# Fitting a minibinder to a glycine zipper protein

The surface covered by this binder is mostly helical, with leucine and isoleucine side chains standing among small glycines and alanines, and acidic residues toward either end. It belongs to a glycine zipper family protein from Thalassococcus sp. S3.

Target sequence: MLSKLILLAACTEEVDRELVFDGPPGPNAAYDTAYCRGTARTYGVDQLREARQSGALIGGLIGALDADDGDRLDGAIGGAVLGSWAAEQGEFYEIDRARRDILIRCMQGRGHRVIG

The 73-residue minibinder meets it with helices 2 and 3 and nearby loops.

Starting sequence: SPIQQIIIDQLTYLINRIESLLKHKHFSKAIRKLLKELKEHLEDKLEKAKAGIYSPVILVVLDKIVDALDMID

Predicted starting complex, target first:
């Protein structure tokens, strides 16, 4: 992985990406940003957990189904790990964008001129 | 053999049930993809079972798939 790759790891979640203001940020912008990010992060927690659980269940069954008789437990474990990860990643893409929208709306509701 | 036919029947039931779930119930995009993959793997096993290529132990896995579909239905 990488290392520093990090550059890719500079793949910042959308909710963490710096906000763009129309003009200088107000005096409470730093505090309100932290508050609004916290609020935004509560969105979708249940959906992510359910995706992990369902993905593990279905992925484990696929792995057990395809494995030879002596390998079915190993197949189930590997399939569950991969299925859980894949399902969570699929859900997270949409949830992350919704969290960004919540962050922006929260800041706007607190009087900030956020444009992105 | 009777065991072969039981495996064929159970595979057919599960494939049809997954098709019905995908048509009539909402799932996230990721879960729908996994269910489609599970169905494809079951279809492969069905073709092999019809050709006489199967393990009786697969019935244990098929029973677990029934349980899992009951949970998500």
């Amino acid at each position: 992985m990488l290392s520093k790759l990090i550059l890719l790891a500079a793949c910042t979640e959308e909710v963490d990406r710096e906000l763009v203001f129309d003009g200088p940020p107000g005096p409470n912008a730093a505090y309100d940003t932290a508050y609004c990010r916290g609020t935004a992060r509560t969105y979708g927690v249940d959906q992510l957990r359910e995706a992990r659980q369902s993905g593990a269940l279905i992925g484990g069954l696929i792995g057990a189904l395809d494995a030879d008789d002596g390998d079915r437990l190993d197949g189930a474990i590997g399939g569950a790990v991969l299925g859980s990860w894949a399902a969570e990643q699929g859900e997270f893409y949409e949830i992350d964008r919704a969290r960004r929208d919540i962050l922006i709306r929260c800041m706007q509701g607190r009087g900030h001129r956020v444009i992105g | 053999s009777p065991i072969q036919q039981i495996i064929i029947d159970q595979l057919t039931y599960l494939i049809n049930r997954i098709e019905s779930l995908l048509k009539h119930k909402h799932f996230s995009k990721a879960i729908r993809k996994l269910l489609k993959e599970l169905k494809e793997h079951l279809e492969d096993k069905l073709e092999k079972a019809k050709a006489g290529i199967y393990s009786p132990v697969i019935l244990v896995v098929l029973d677990k798939i029934v349980d899992a579909l009951d949970m998500i239905d």

All structures and binding effects here are computed rather than measured, so any of them may be mistaken. Each mutant is made from the best design so far, the incumbent, and compared with it. Residues belong to the binder unless identified as the target's.

## The hydrophobic middle and its borders

The first mutant is Ile58Val + Ile65Tyr, in helix 3, where binder Ile58 rests on target Leu65 and binder Ile65 on target Leu61. Predicted binding is far weaker, and the binder cannot be placed reliably. Tyrosine may crowd the interface, although the shorter valine could also contribute.

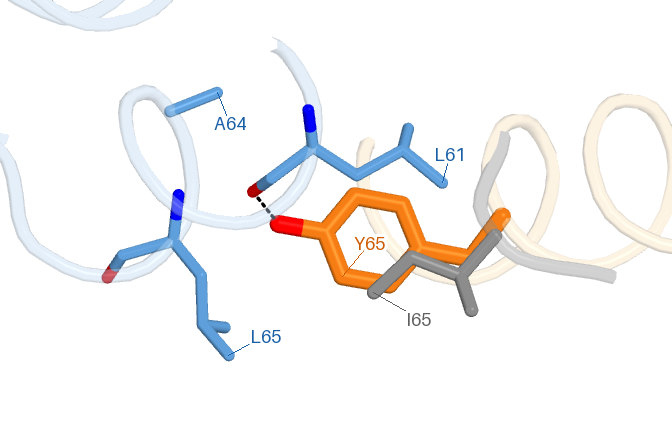
Ile65Tyr is shown with the old side chain in gray, the new one in orange, and target Leu61, Ala64 and Leu65 in blue. Each close-up shows one of several predicted models, with close polar atoms joined by dashes; a bond that most other predictions lack is treated as absent in the text.

Leu38Ile + Leu42Phe + Ile65Tyr combines that tyrosine with changes in helix 2, where Leu38 contacts target Ile58 and Ile62, and Leu42 contacts target Leu65. This mutant scores far below the incumbent, again without a dependable complex. The shared tyrosine is a suspect, but neither mutant isolates it.

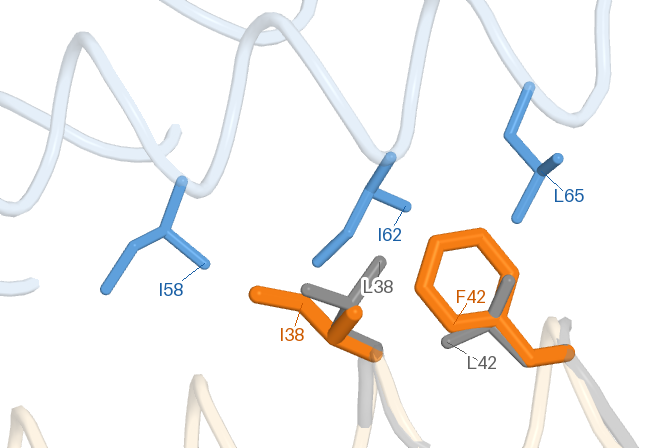
Leu38Ile and Leu42Phe are overlaid on the earlier design's pose, beside target Ile58, Ile62 and Leu65.

His41Leu replaces a helix 2 histidine that lies against target Ile62 and hydrogen-bonds to target Asp66. Computed binding goes down. Leucine touches both residues and reaches target Leu65, but its side chain cannot hydrogen-bond. The added packing apparently fails to compensate for depriving a carboxylate of its partner.

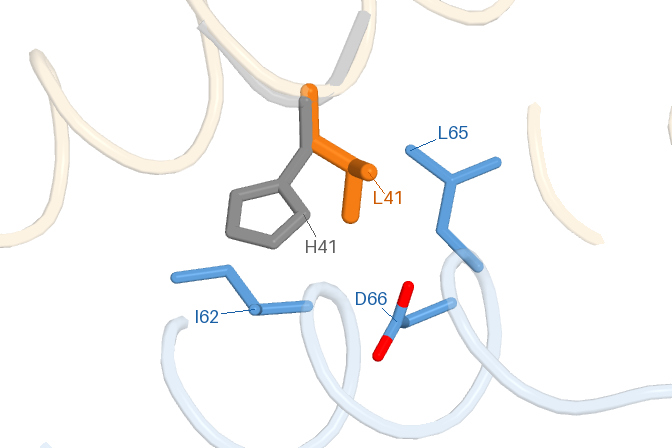
His41Leu is shown with target Ile62, Leu65 and Asp66.

Ala68Val enlarges a helix 3 residue that sits on target Leu57. The substitution is predicted to be harmless but no real help, so the incumbent stays. Valine contacts target Leu61 instead, plausibly an even trade between hydrophobic neighbors.

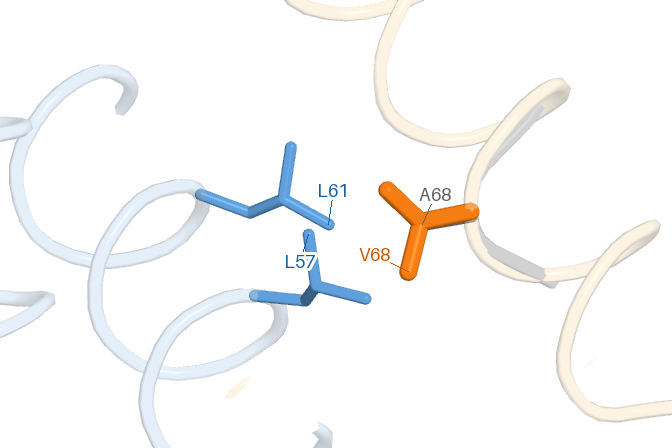
Ala68Val appears beside target Leu57 and Leu61.

In the loop before helix 2, Ser28Lys lengthens a residue that only grazes target Glu91. Predicted affinity is lower. Lysine lies against that glutamate without a modelled salt bridge, and the contacts do not explain the decline.

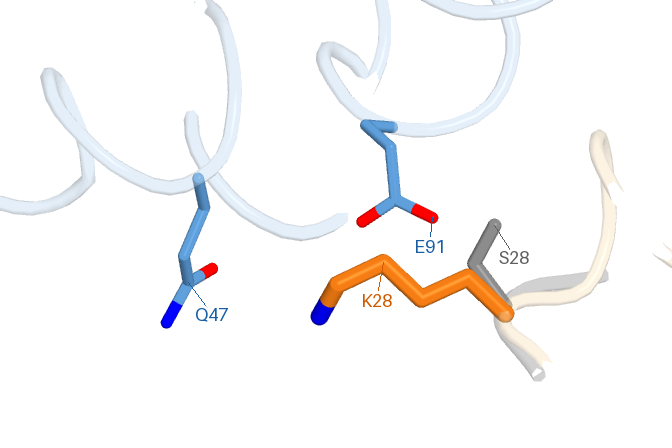
Ser28Lys is drawn with target Gln47 and Glu91.

Leu38Met + Lys64His + Ala68Pro alters both contacting helices. Leu38 meets target Ile58 and Ile62, Lys64 brushes target Leu61, and Ala68 rests on target Leu57. Computed binding drops steeply, leaving no trustworthy arrangement of the chains. Proline lacks the backbone hydrogen donor that a helix uses and may distort helix 3, though the other substitutions cannot be cleared.

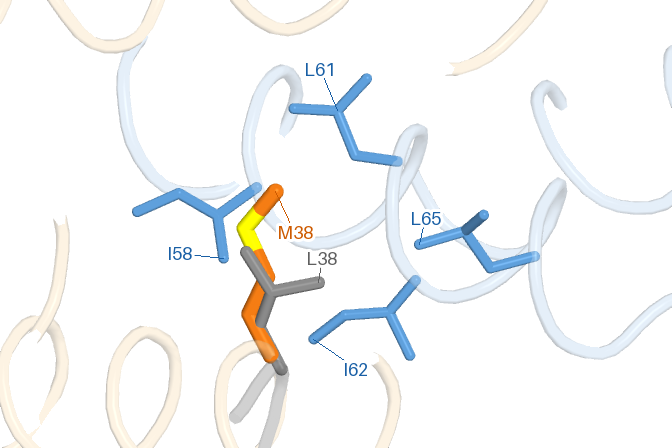
Leu38Met is shown among target Ile58, Leu61, Ile62 and Leu65.

## The loop before helix 2 and the helical faces

Ser28Gln again replaces the serine at the fringe of target Glu91. Predicted binding is stronger, and this mutant becomes the incumbent. Glutamine hydrogen-bonds to the backbone of target Gln47 and Ala51 while nestling against target Glu50, Ala51 and Glu91. Nearby, the Lys29 backbone gains a hydrogen bond to target Glu91, and Ala30 meets target Gly90. The amide probably offers both the reach that serine lacks and a bonding geometry unavailable to lysine.

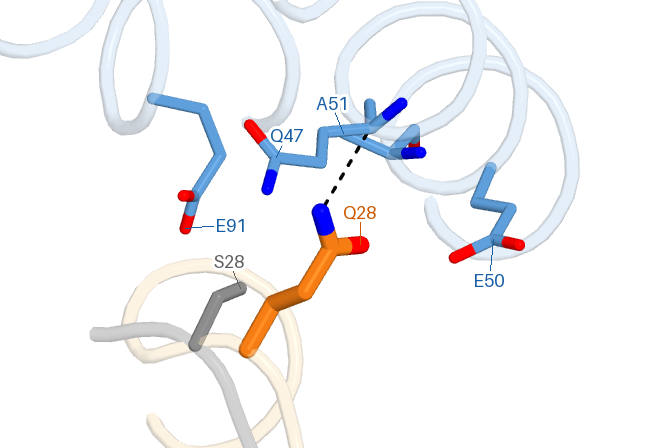
Ser28Gln is shown with target Gln47, Glu50, Ala51 and Glu91.

With Gln28 carried forward, Val57Tyr + Ala68Phe puts aromatic rings into helix 3, where Val57 touches target Asp69 and Ala68 touches target Leu57. Predicted affinity is much lower. Phenylalanine spreads across target Leu57, Ile58 and Leu61, whereas tyrosine finds no lasting partner. Either the lost contact or the added bulk could be responsible.

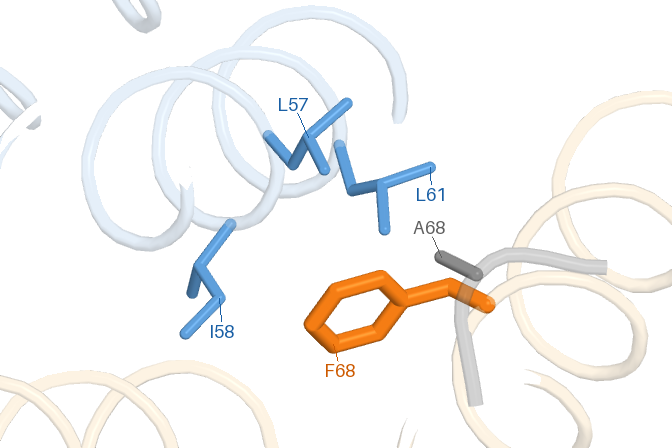
Ala68Phe appears with target Leu57, Ile58 and Leu61.

Leu34Ile + Leu42Arg + Ala68Val changes Leu34, which lies over target Gly55 and Ile58, along with Leu42 on target Leu65 and Ala68 on target Leu57. The combination is predicted to be very harmful, and its binding geometry is uncertain. Since Ala68Val alone is neutral in the starting design, suspicion falls on helix 2, where arginine brings charge to a hydrophobic contact and isoleucine branches close to the backbone.

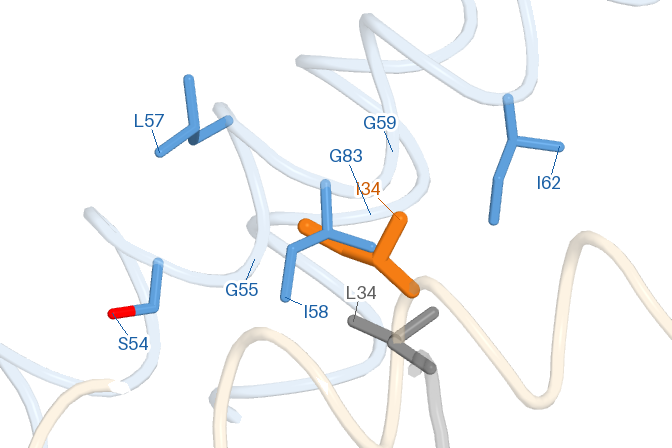
Leu34Ile is superimposed on the earlier design's pose, near target Ser54, Gly55, Ile58 and Ile62.

Leu38His changes only the leucine facing target Ile58 and Ile62. It scores far below the incumbent, with no credible docked structure. Histidine's polar, flat ring is probably a poor match for these aliphatic side chains, which offer it no hydrogen bonds.

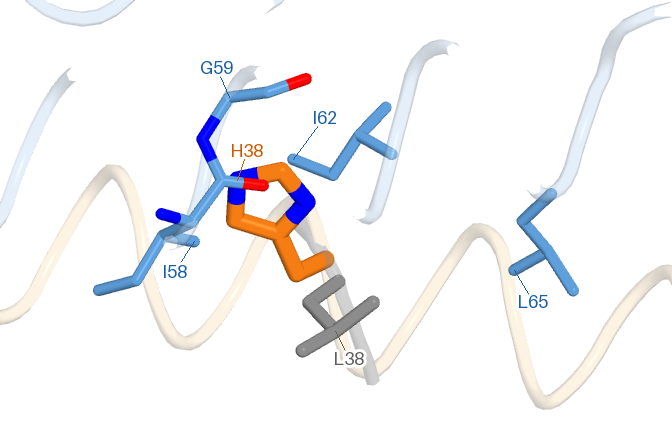
Leu38His is laid onto the earlier design's pose, with target Ile58, Gly59, Ile62 and Leu65.

## The acidic ends of the site

Lys29Arg + Leu62Phe pairs substitutions in helices 2 and 3. Lys29 forms a salt bridge with target Glu94 and a backbone hydrogen bond to target Glu91, while Leu62 scarcely reaches target Leu65. Predicted binding is much weaker, and the complex is too uncertain to read contacts from. Arginine preserves the charge, so shape or bulk at either position is a likelier cause.

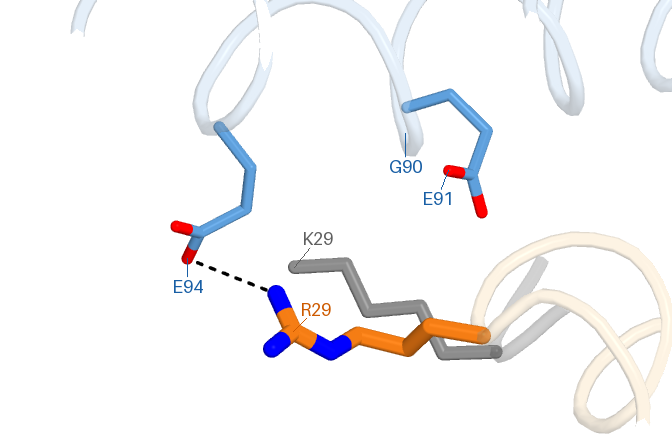
Lys29Arg is drawn beside target Gly90, Glu91 and Glu94.

Lys29His + Ser55His replaces the same lysine and a loop serine that hydrogen-bonds to target Asp69. Computed binding goes down. His29 keeps the backbone bond but loses the salt bridge, His55 merely skims target Asp69, and Val57 loses its contact with that aspartate. Weakened polar anchoring at either end could account for the result.

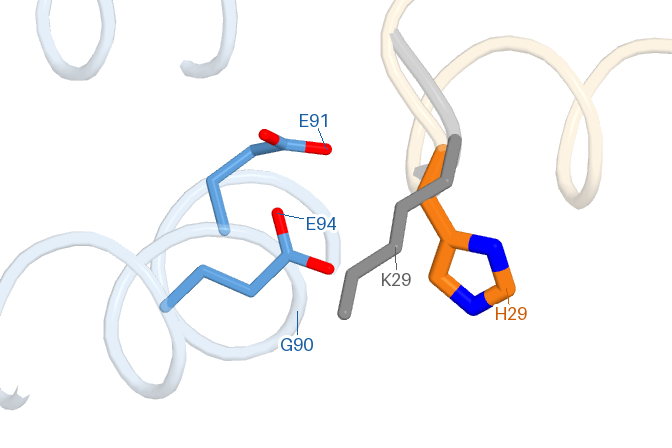
Lys29His is shown with target Gly90, Glu91 and Glu94.

His41Arg + Ile65Ala exchanges the histidine beside target Ile62 and Asp66 and trims the isoleucine on target Leu61. The pair scores above the incumbent, and both substitutions are carried forward. Arginine forms a salt bridge with target Asp66 and leans on target Leu65, while alanine still touches target Leu61. Leu38 now reaches target Leu61 too, and Lys45 hydrogen-bonds to the backbone of target Leu65.

There are possible costs: Lys45 approaches the like charge of target Arg72, and Lys29 and Ala30 lose contacts around target Gly90 and Glu91. Given the leucine result at position 41, a polar partner for the aspartate seems valuable, but the smaller Ala65 may also let the helices settle closer.

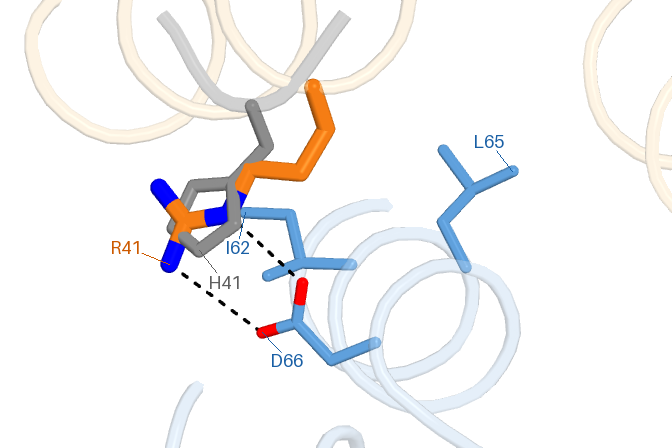
His41Arg appears with target Ile62, Leu65 and Asp66.

## The end of helix 3 and the start of helix 2

Met71Ile alters a residue late in helix 3 that contacts target Leu57. Predicted affinity is essentially unchanged, and Met71 stays. Isoleucine touches the same leucine, suggesting that this position accepts more than one hydrophobic shape.

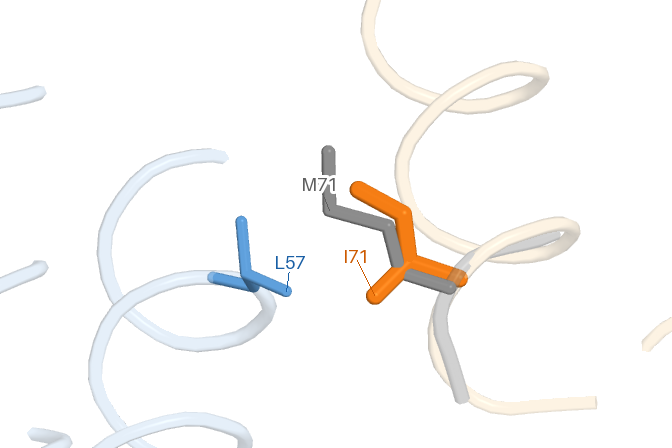
Met71Ile is drawn next to target Leu57.

Gln28Ile + Ile31Gln + Leu34Phe spans the entry to helix 2. In the incumbent, Gln28 hydrogen-bonds to target Glu91 and the target Gln47 backbone, Ile31 touches target Ser54, and Leu34 touches target Ile58. Computed binding falls sharply, and no convincing placement emerges. Isoleucine cannot reproduce the amide's bonds, and phenylalanine may be too large, but their effects cannot be separated from that of Gln31.

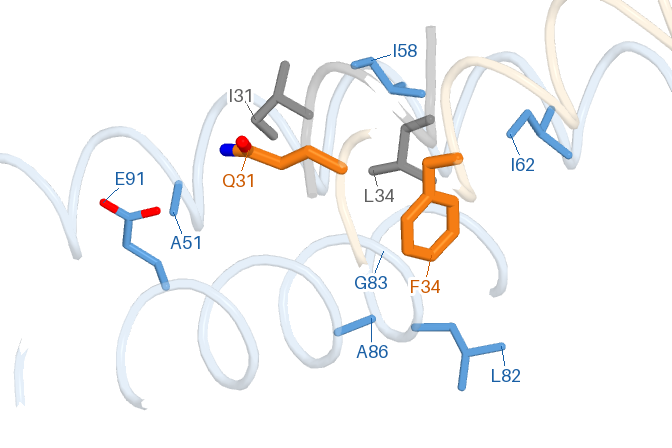
Leu34Phe and Ile31Gln are shown amid target residues including Ala51, Ile58, Ile62 and Ala86.

Gln28Gly + Leu34Val removes that hydrogen-bonding side chain and shortens the leucine on target Ile58. The mutant scores far below the incumbent. Glycine retains only a faint contact with target Glu91, while valine still meets target Ile58. Ala30 and Ile72 pick up target Gly90 and Ile58, respectively, but Arg41 leaves target Leu65. Loss of the loop's hydrogen bonds is a likely contributor, perhaps compounded by valine's shorter reach.

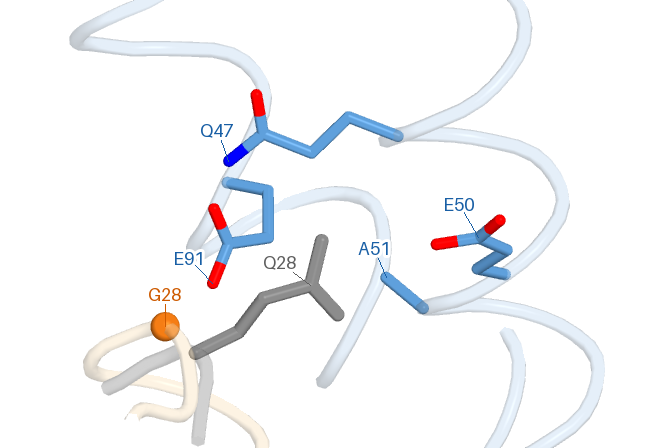
Gln28Gly appears with target Gln47, Glu50, Ala51 and Glu91.

Ala30Met + Ile31Asn + Lys64Val changes Ala30 on target Ala87, Ile31 on target Ser54, and Lys64 at the margin of target Leu61. Predicted affinity is higher, making this the new incumbent. Methionine covers target Ala86 and Ala87. Asparagine hydrogen-bonds to the backbone of target Ala51 and Gly55 and contacts target Ser54 and Ile58, while valine remains peripheral. The Lys29 backbone regains its bond to target Glu91, Leu34 reaches target Ile62, and Ala68 meets target Leu57. Small target residues probably leave backbone accessible to an amide and room for methionine, though no substitution can be credited alone.

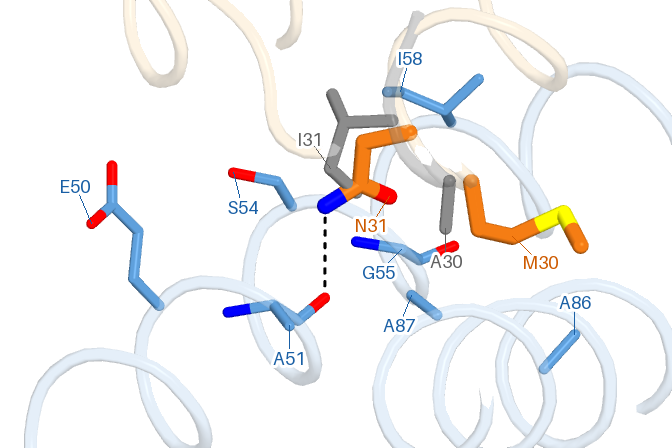
Ile31Asn and Ala30Met are shown with target residues including Ala51, Ser54, Gly55, Ile58, Ala86 and Ala87.

## The interface as a whole

The best design carries Ser28Gln + Ala30Met + Ile31Asn + His41Arg + Lys64Val + Ile65Ala. Its predicted binding is far stronger than the starting design's, and its interface is modelled with confidence.

Final sequence: SPIQQIIIDQLTYLINRIESLLKHKHFQKMNRKLLKELKERLEDKLEKAKAGIYSPVILVVLDVAVDALDMID

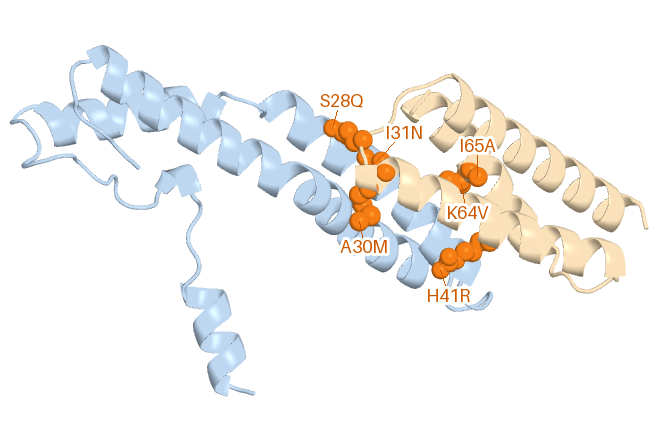
The final complex shows the target in pale blue and the binder in pale orange, with side chains that differ from the start as orange spheres.

The predictions favor an aliphatic face against target Leu57, Ile58, Leu61, Ile62 and Leu65. On the binder, leucines 34, 35, 38 and 42 supply it from helix 2, and Ile58, Val61, Ala65, Ala68, Met71 and Ile72 from helix 3. The evidence is most direct for Leu38, while position 68 tolerates valine and position 71 isoleucine.

Around this face, they favor well-placed polar groups: glutamine at 28 for the target backbone, and a hydrogen donor at 41 for target Asp66. Arg41, Asn31, Met30 and Ala65 have support only in combination, as does keeping Lys29 and Ser55 near the acidic ends.

They disfavor histidine at 38, leucine at 41 and lysine at 28. Every mutant introducing phenylalanine, tyrosine or proline into the contacting helices also has much weaker predicted binding, so these are best avoided, with the caveat that each comes alongside other substitutions.